# Fitting a nanobody to a charged helical site on a fungal barrel protein

The site on this stress-response A/B barrel domain-containing protein from Sordariomycetes posed a problem of mixed chemistry. Acids and amides lay along a helical stretch, followed by lysines and a largely nonpolar loop. A binder covering it had to replace the water around charged groups with suitable partners while also fitting greasy surface nearby.

Target sequence: MSSRLIHRVTMFKVQGADNQAQLLAAYDKLAKEQKRHGKPYIAYLCAGRSNREDPRNKGYTLVAHTKFRTMEDMRFYDNECEAHQELKALVKGLGVEAPLTVYFDGTPIVDLTHA

Starting nanobody (VHH): EVQLVESGGGLVQPGGSLRLSCAASGFTFSKDDMAWFRQAPGKEREGVSGIDVFDGNTYYADSVKGRFTISSDNAKNTVYLQMNSLRPEDTAVYYCARSPKTVGGKLRPENYDYWGKGTLVTVSS

All structures were modeled, so every effect on binding described here is a prediction, not a measurement. Numbering is sequential along each chain rather than by an antibody scheme. Residues named from 75 to 99 are the target's, and all others are the nanobody's.

At the start, Asp33 in CDR1 and Asp52 in CDR2 formed salt bridges with target Lys92, while CDR3 lay against the stretch from Asn79 to Lys92. Each step applied three changes to the baseline, the best design so far.

## Step 1: F54L, T58I, K106L

In CDR2, Phe54 rested on target Val91, Lys92, Glu97 and Ala98, and Thr58 grazed Asn79. Lys106 in CDR3 lay against Glu80. The calculation strongly disfavored the variant and gave no reliable pose. Leucine may have covered the target loop less well than a flat ring, though the other changes could also have mattered.

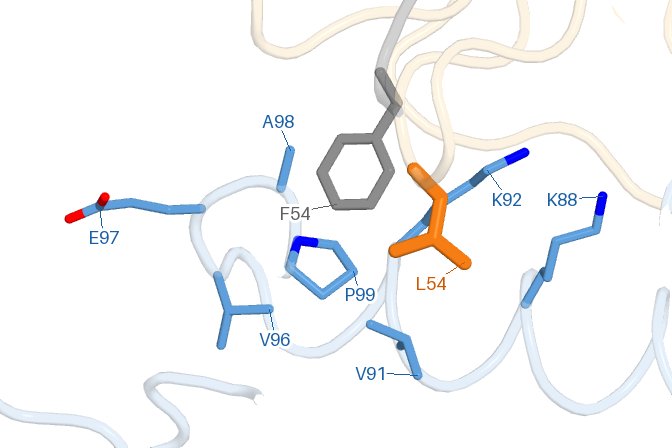
F54L near target Val91, Lys92 and Glu97, with the old side chain gray, the new one orange and target residues blue. Each close-up shows one of several predicted models, with close polar atoms joined by dashes; only those that persist from model to model count as bonds in the text.

## Step 2: F54Y, Y59T, K106R

Phe54 gained a hydroxyl, Tyr59 gave up the ring that touched target Asn79, and Lys106, beside Glu80, became arginine. The set was predicted to be harmless but no improvement, so the baseline stayed.

Tyr54 kept the ring's packing and hydrogen-bonded to the Val96 backbone. Arg106 made a salt bridge with Glu82 and a hydrogen bond with Gln85, while Thr59 only brushed Asn79. Gains and losses may have cancelled.

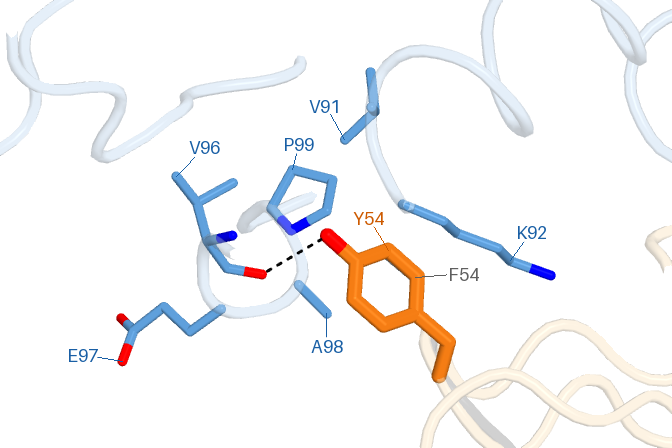
F54Y beside target Val91, Lys92 and Val96.

## Step 3: P100A, G104R, K106F

In CDR3, Pro100 had no lasting contact, Gly104 skimmed target Asn79 and Gln85, and Lys106 touched Glu80. Predicted affinity increased, and all three changes entered the baseline.

Arg104 lay across Glu80 and Glu82, hydrogen-bonding to the backbone of the first and forming a salt bridge with the second. Phe106 bonded to Asn79 through its backbone, and Ala100 made no steady contact. Elsewhere, Thr102 gained a backbone hydrogen bond to Gln85, and Arg108 a salt bridge with Glu80. A long cation suited this acidic patch, although its share of the gain was not isolated.

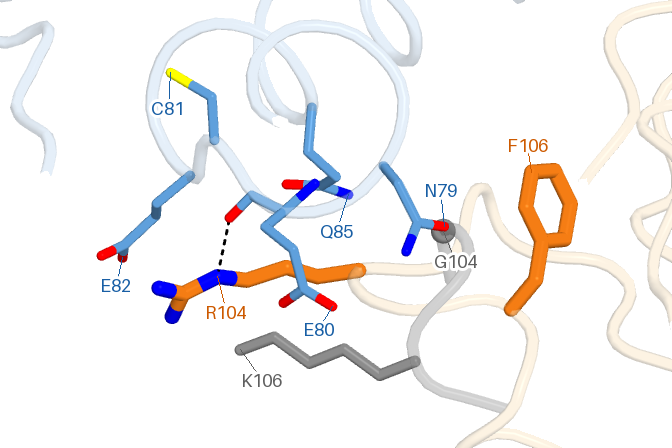
G104R and K106F near target Asn79, Glu80 and Glu82.

## Step 4: F29I, D55T, G56E

Neither Phe29 in CDR1 nor Gly56 in CDR2 touched the target steadily, and Asp55 just reached its Ala98. The variant came out ahead in the prediction and became the baseline.

Thr55 only brushed Ala98 and Pro99, and Ile29 and Glu56 had no steady partners. However, Asn57 now hydrogen-bonded to target Asp78, and Tyr59 packed against that residue and bonded to its backbone. Lys31 lost its packing on Lys92. The benefit was probably indirect, perhaps from a reseated CDR2.

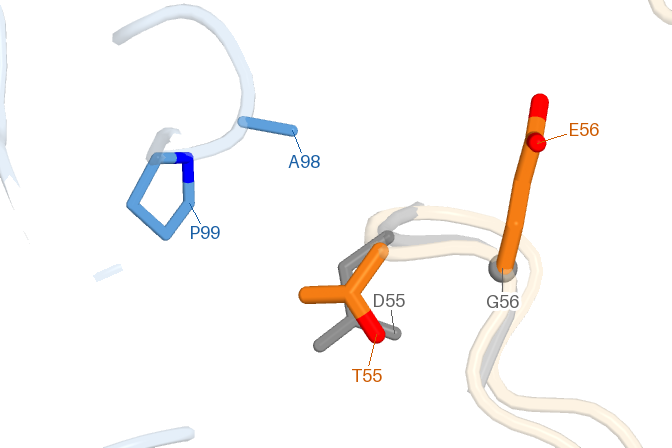
D55T and G56E near target Ala98 and Pro99.

## Step 5: D52T, T102N, R108Y

Asp52 paired with target Lys92, and Arg108 with Glu80. Thr102 sat against Gln85, Lys88 and Ala89, hydrogen-bonding to Gln85 and Lys92. Predicted affinity decreased sharply, with no dependable pose. Neutral side chains could not replace the two salt bridges, and asparagine may have fitted the helix less snugly than threonine.

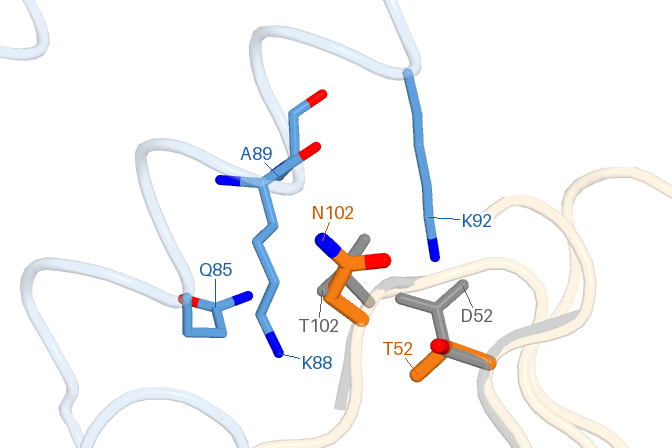
T102N and D52T laid onto the baseline pose, near target Gln85, Lys88 and Lys92.

## Step 6: K31D, D52E, G105H

Lys31 bonded through its backbone to target Lys92, the partner of Asp52. Gly105 shared a backbone-to-backbone hydrogen bond with Asn79. This combination fell far behind in the prediction and could not be placed with confidence. Extra negative charge near the lysine was evidently not enough. Glutamate's additional carbon may have misplaced the carboxylate, or either other change may have interfered.

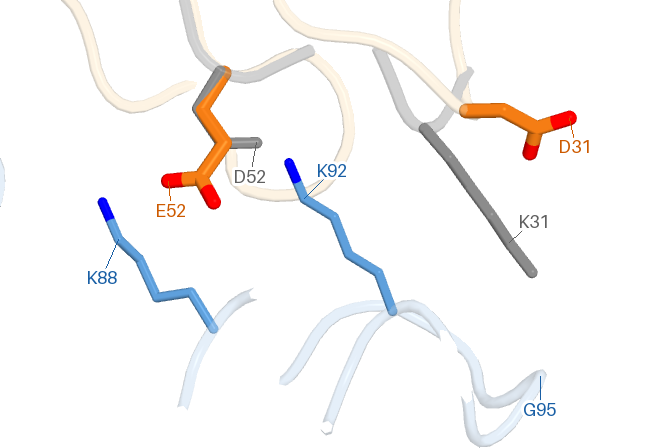
D52E and K31D overlaid on the baseline pose, near target Lys88 and Lys92.

## Step 7: K31Y, D33Q, F106H

Lys31 and Asp33 both engaged target Lys92, by backbone hydrogen bond and salt bridge respectively, while the Phe106 backbone bonded to Asn79. The changes were predicted to be very harmful, leaving the pose uncertain. Loss of the charge at 33 was a plausible cause, since backbone bonds can in principle survive a new side chain.

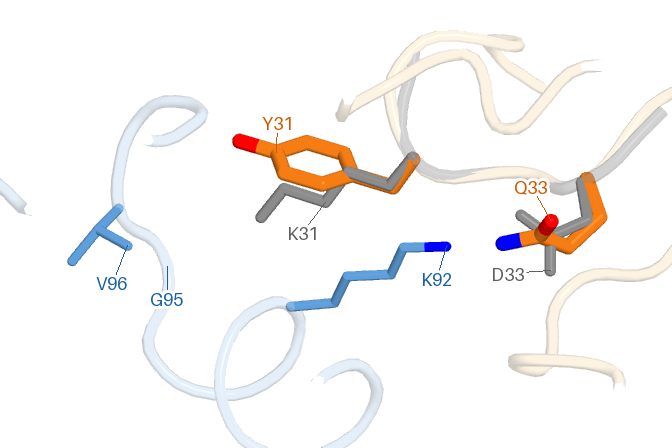
K31Y and D33Q on the baseline pose, near target Lys92, Gly95 and Val96.

## Step 8: T102S, R104G, G105S

These changes fell where CDR3 met the target: Thr102 at Gln85 through Lys92, Arg104 at Glu80 and Glu82, and Gly105 at Asn79. The calculation heavily disfavored them and found no convincing pose. Serine kept the hydroxyl at 102 but lacked the methyl, so thinner packing may have compounded the loss of arginine.

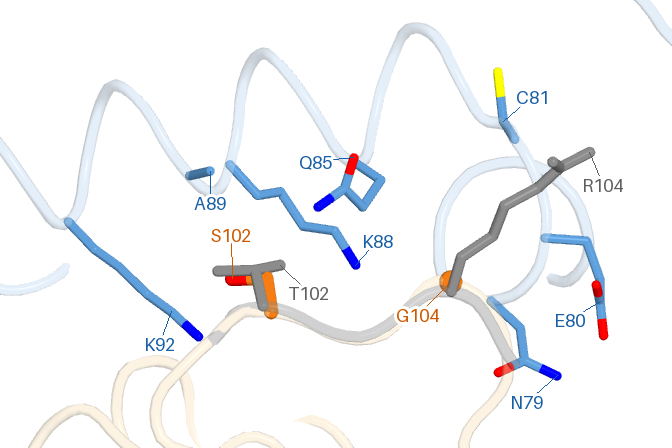
T102S and R104G laid onto the baseline pose, near target Glu80, Gln85 and Lys88.

## Step 9: Y59V, R104G, F106H

Tyr59 covered target Asp78 and Asn79, Arg104 spanned Glu80 and Glu82, and Phe106 bonded to Asn79. Predicted affinity decreased greatly, though the complex could still be modeled.

Val59 scarcely reached Asn79, Gly104 only skimmed Asn79 and Gln85, and His106 lay against Glu80. Asn57 moved its hydrogen bond from Asp78 to Asn79, and Thr102 lost its bond to Gln85 and its packing on Ala89. Much of what steps 3 and 4 had added was undone, suggesting that the larger side chains helped seat their neighbors.

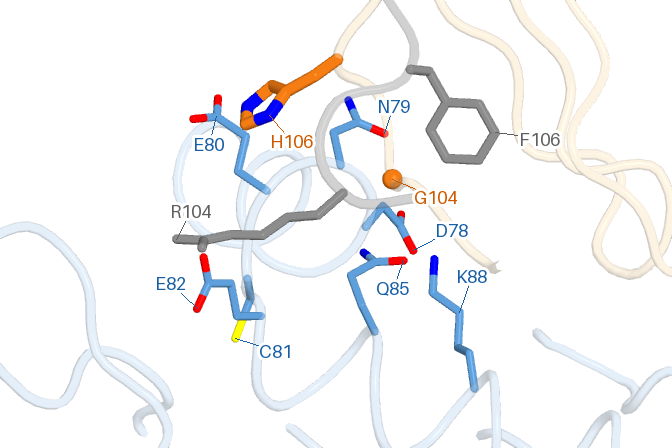
R104G and F106H near target Asn79, Glu80 and Glu82.

## Step 10: A100P, R104A, F106R

Ala100, which had no steady contact, reverted to proline. Arg104 left target Glu80 and Glu82, and arginine replaced Phe106 beside Asn79. The variant came out far behind in the prediction, without a trustworthy pose. Arg106 had reached Glu82 in step 2, but here moving the charge two places along apparently could not compensate.

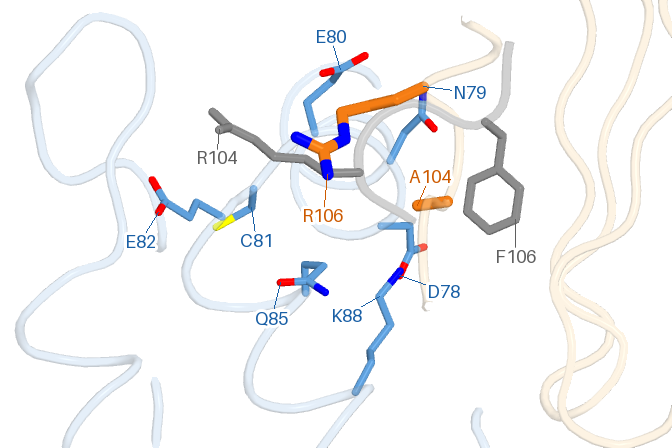
R104A and F106R overlaid on the baseline pose, near target Asn79, Glu80 and Glu82.

## Step 11: N57L, T58I, G105R

Asn57 hydrogen-bonded to target Asp78, while the backbones of Thr58 and Gly105 bonded to Arg75 and Asn79 respectively. The set was predicted to be harmful and was not kept.

Arg105 preserved the backbone bond and added packing and a salt bridge at Glu80. But Leu57 merely leaned on Asp78, Ile58 lost touch with the target, Tyr59 released Asp78, and Phe106 lost its Asn79 bond. The eroded hydrogen-bond network probably outweighed the new ion pair.

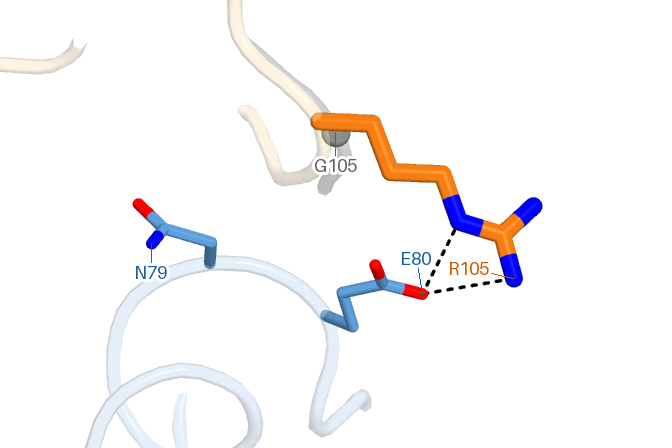
G105R beside target Asn79 and Glu80.

## Step 12: T102S, G105N, F106Y

Thr102 rested on the target helix at Gln85, Lys88 and Ala89, and the backbones of Gly105 and Phe106 held Asn79. Predicted affinity decreased steeply, and no pose was well supported. Arg104 alone was thus not sufficient. As in step 8, the missing threonine methyl was a suspect, but position 105 changed both times too.

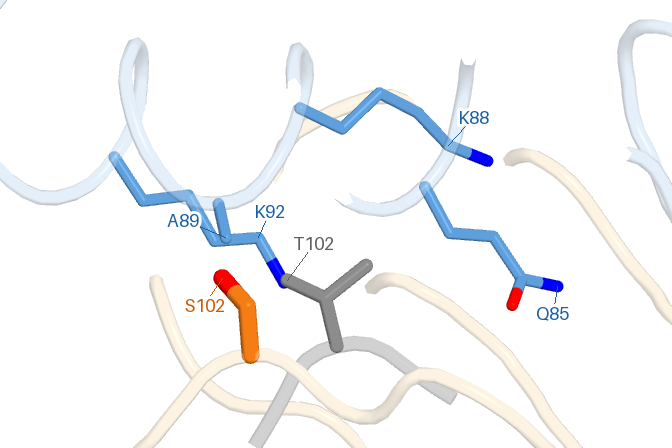
T102S near target Gln85, Lys88, Ala89 and Lys92.

## Step 13: K31Y, D52Q, R104D

Lys31 and Asp52 met target Lys92, and Arg104 paired with Glu82. The calculation strongly disfavored the result and settled on no clear pose. Glutamine removed a countercharge from the lysine, and aspartate would have faced two target glutamates, so both ends of the interface probably suffered.

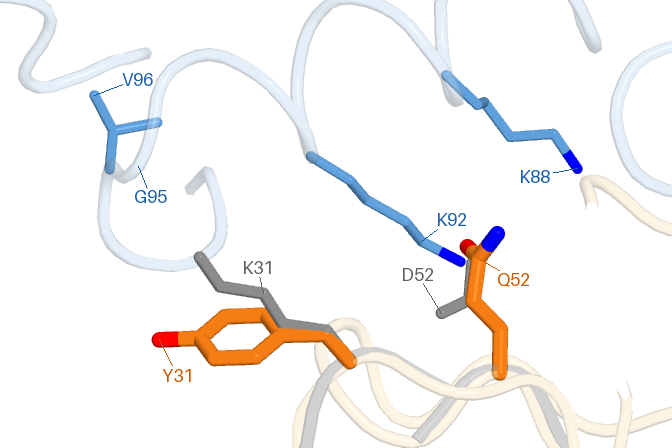
K31Y and D52Q on the baseline pose, near target Lys88, Lys92 and Gly95.

## Step 14: D52S, F54Y, R104N

Asp52 and Arg104 held their salt bridges to target Lys92 and Glu82. Phe54 by now touched Val91, Lys92 and the loop from Val96 to Pro99. The trio was predicted to be highly harmful, with the placement unresolved. Since Tyr54 had been accommodated in step 2, the two lost charges were the likelier cause.

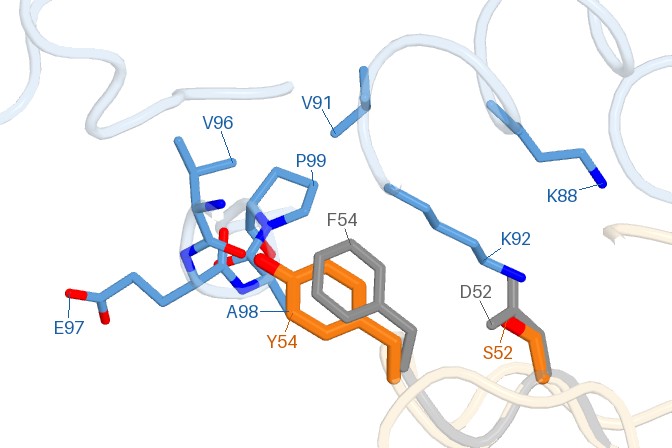
F54Y and D52S laid onto the baseline pose, near target Val91, Lys92 and Glu97.

## Step 15: F54L, V103I, R104Y

Phe54 covered target Val91, Lys92 and the adjoining loop, Val103 grazed Gln85, and Arg104 lay over Glu80 and Glu82. The variant trailed the baseline by a wide margin in the prediction and had no reliable pose. Tyrosine offered the acids bulk without charge, and leucine may again have been a poor substitute for the ring at 54.

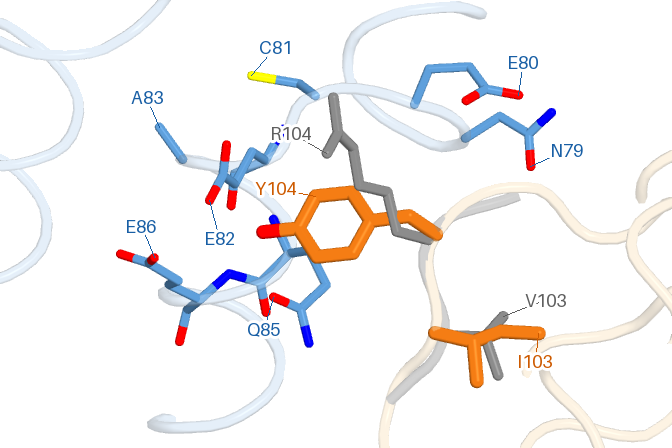
R104Y and V103I overlaid on the baseline pose, near target Glu80, Glu82 and Gln85.

## Step 16: N57Q, G105R, R108L

Asn57 bonded to target Asp78, Gly105 to the Asn79 backbone, and Arg108 formed a salt bridge with Glu80. Predicted affinity decreased, so the baseline stood.

Arg105 kept the backbone bond to Asn79 and paired with Glu80, while Leu108 had no steady contact. Gln57 hardly touched Asp78. One Glu80 salt bridge had effectively replaced another, which pointed to the lost Asn57 bond as a possible cost, as in step 11.

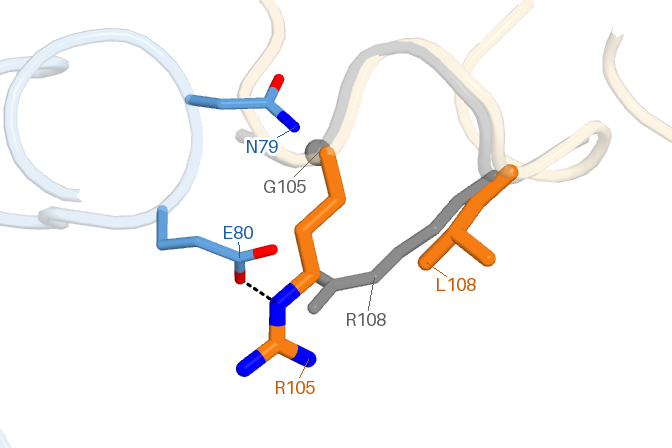
G105R and R108L near target Asn79 and Glu80.

## Step 17: D52G, F54M, G105K

Asp52 and Phe54 both contacted target Lys92, one by charge and one by packing, and Gly105 bonded to Asn79. The changes were severely disfavored by the calculation, which gave no credible pose. Removing the carboxylate and the ring together probably left the lysine poorly held.

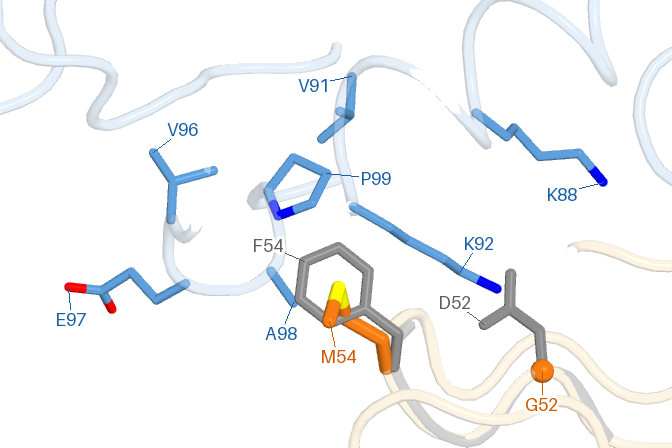
F54M and D52G on the baseline pose, near target Val91, Lys92 and Ala98.

## Step 18: D33S, R104P, R108L

Asp33, Arg104 and Arg108 formed salt bridges with target Lys92, Glu82 and Glu80 respectively. Replacing them was predicted to be very harmful, and the pose became uncertain. None of the substitutes carried a charge, and proline may also have distorted CDR3.

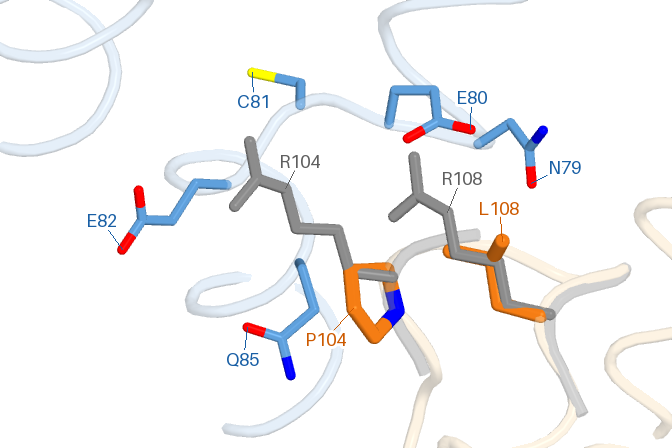
R104P and R108L laid onto the baseline pose, near target Glu80 and Glu82.

## Step 19: F54M, N57G, Y59G

Within CDR2, Phe54 covered the target's Val96 to Pro99 loop, while Asn57 and Tyr59 hydrogen-bonded to Asp78. The variant came out far behind in the prediction, with no dependable placement. Two glycines stripped away the side chains facing Asp78 and may have loosened CDR2, while flexible methionine replaced a rigid ring.

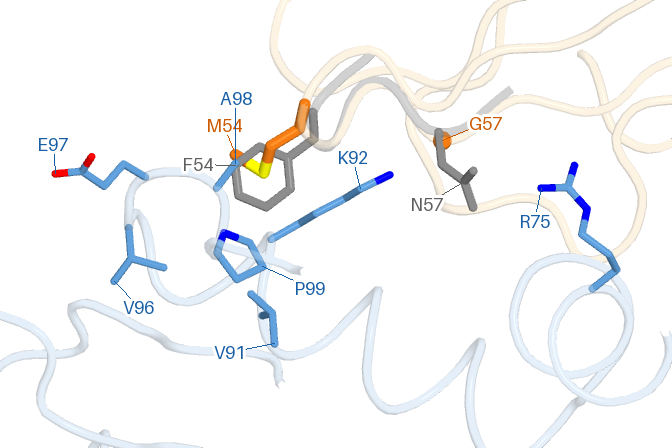
F54M and N57G overlaid on the baseline pose, near target Arg75, Val91 and Lys92.

## The final design

The best design was the baseline from step 4, carrying F29I, D55T, G56E, P100A, G104R and K106F. Its predicted affinity was far higher than the starting nanobody's, and its interface was modeled with confidence.

Final sequence: EVQLVESGGGLVQPGGSLRLSCAASGFTISKDDMAWFRQAPGKEREGVSGIDVFTENTYYADSVKGRFTISSDNAKNTVYLQMNSLRPEDTAVYYCARSAKTVRGFLRPENYDYWGKGTLVTVSS

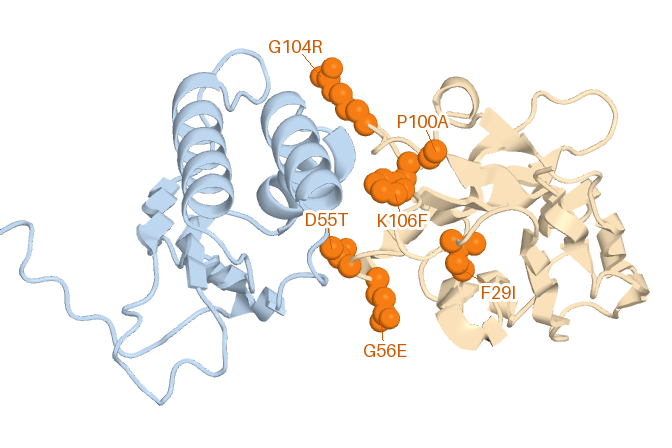
The final complex, with the target pale blue, the nanobody pale orange and side chains that differ from the start as orange spheres.

## What this target wants from a binder

Because changes came in threes, preferences at single positions remained inferences. Around target Lys92, the predictions favored short acids at 33 and 52, threonine at 102 against the helix, and an aromatic ring at 54 over Val91 and the adjoining loop. Every variant that altered Asp33, Asp52 or Thr102 lost its pose, even with glutamate at 52 or serine at 102.

At the acidic end, the predictions favored Arg104 and Arg108 facing target Glu82 and Glu80, with Asn57 and Tyr59 hydrogen-bonding to Asp78. Backbone bonds from Lys31, Thr58, Gly105 and Phe106 completed the interface. Arginine fitted at 105, but neither variant carrying it came out ahead.

The calculations argued against neutralizing or reversing the paired charges, putting leucine or methionine at 54, and trading the hydrogen bonds at Asp78 for another salt bridge.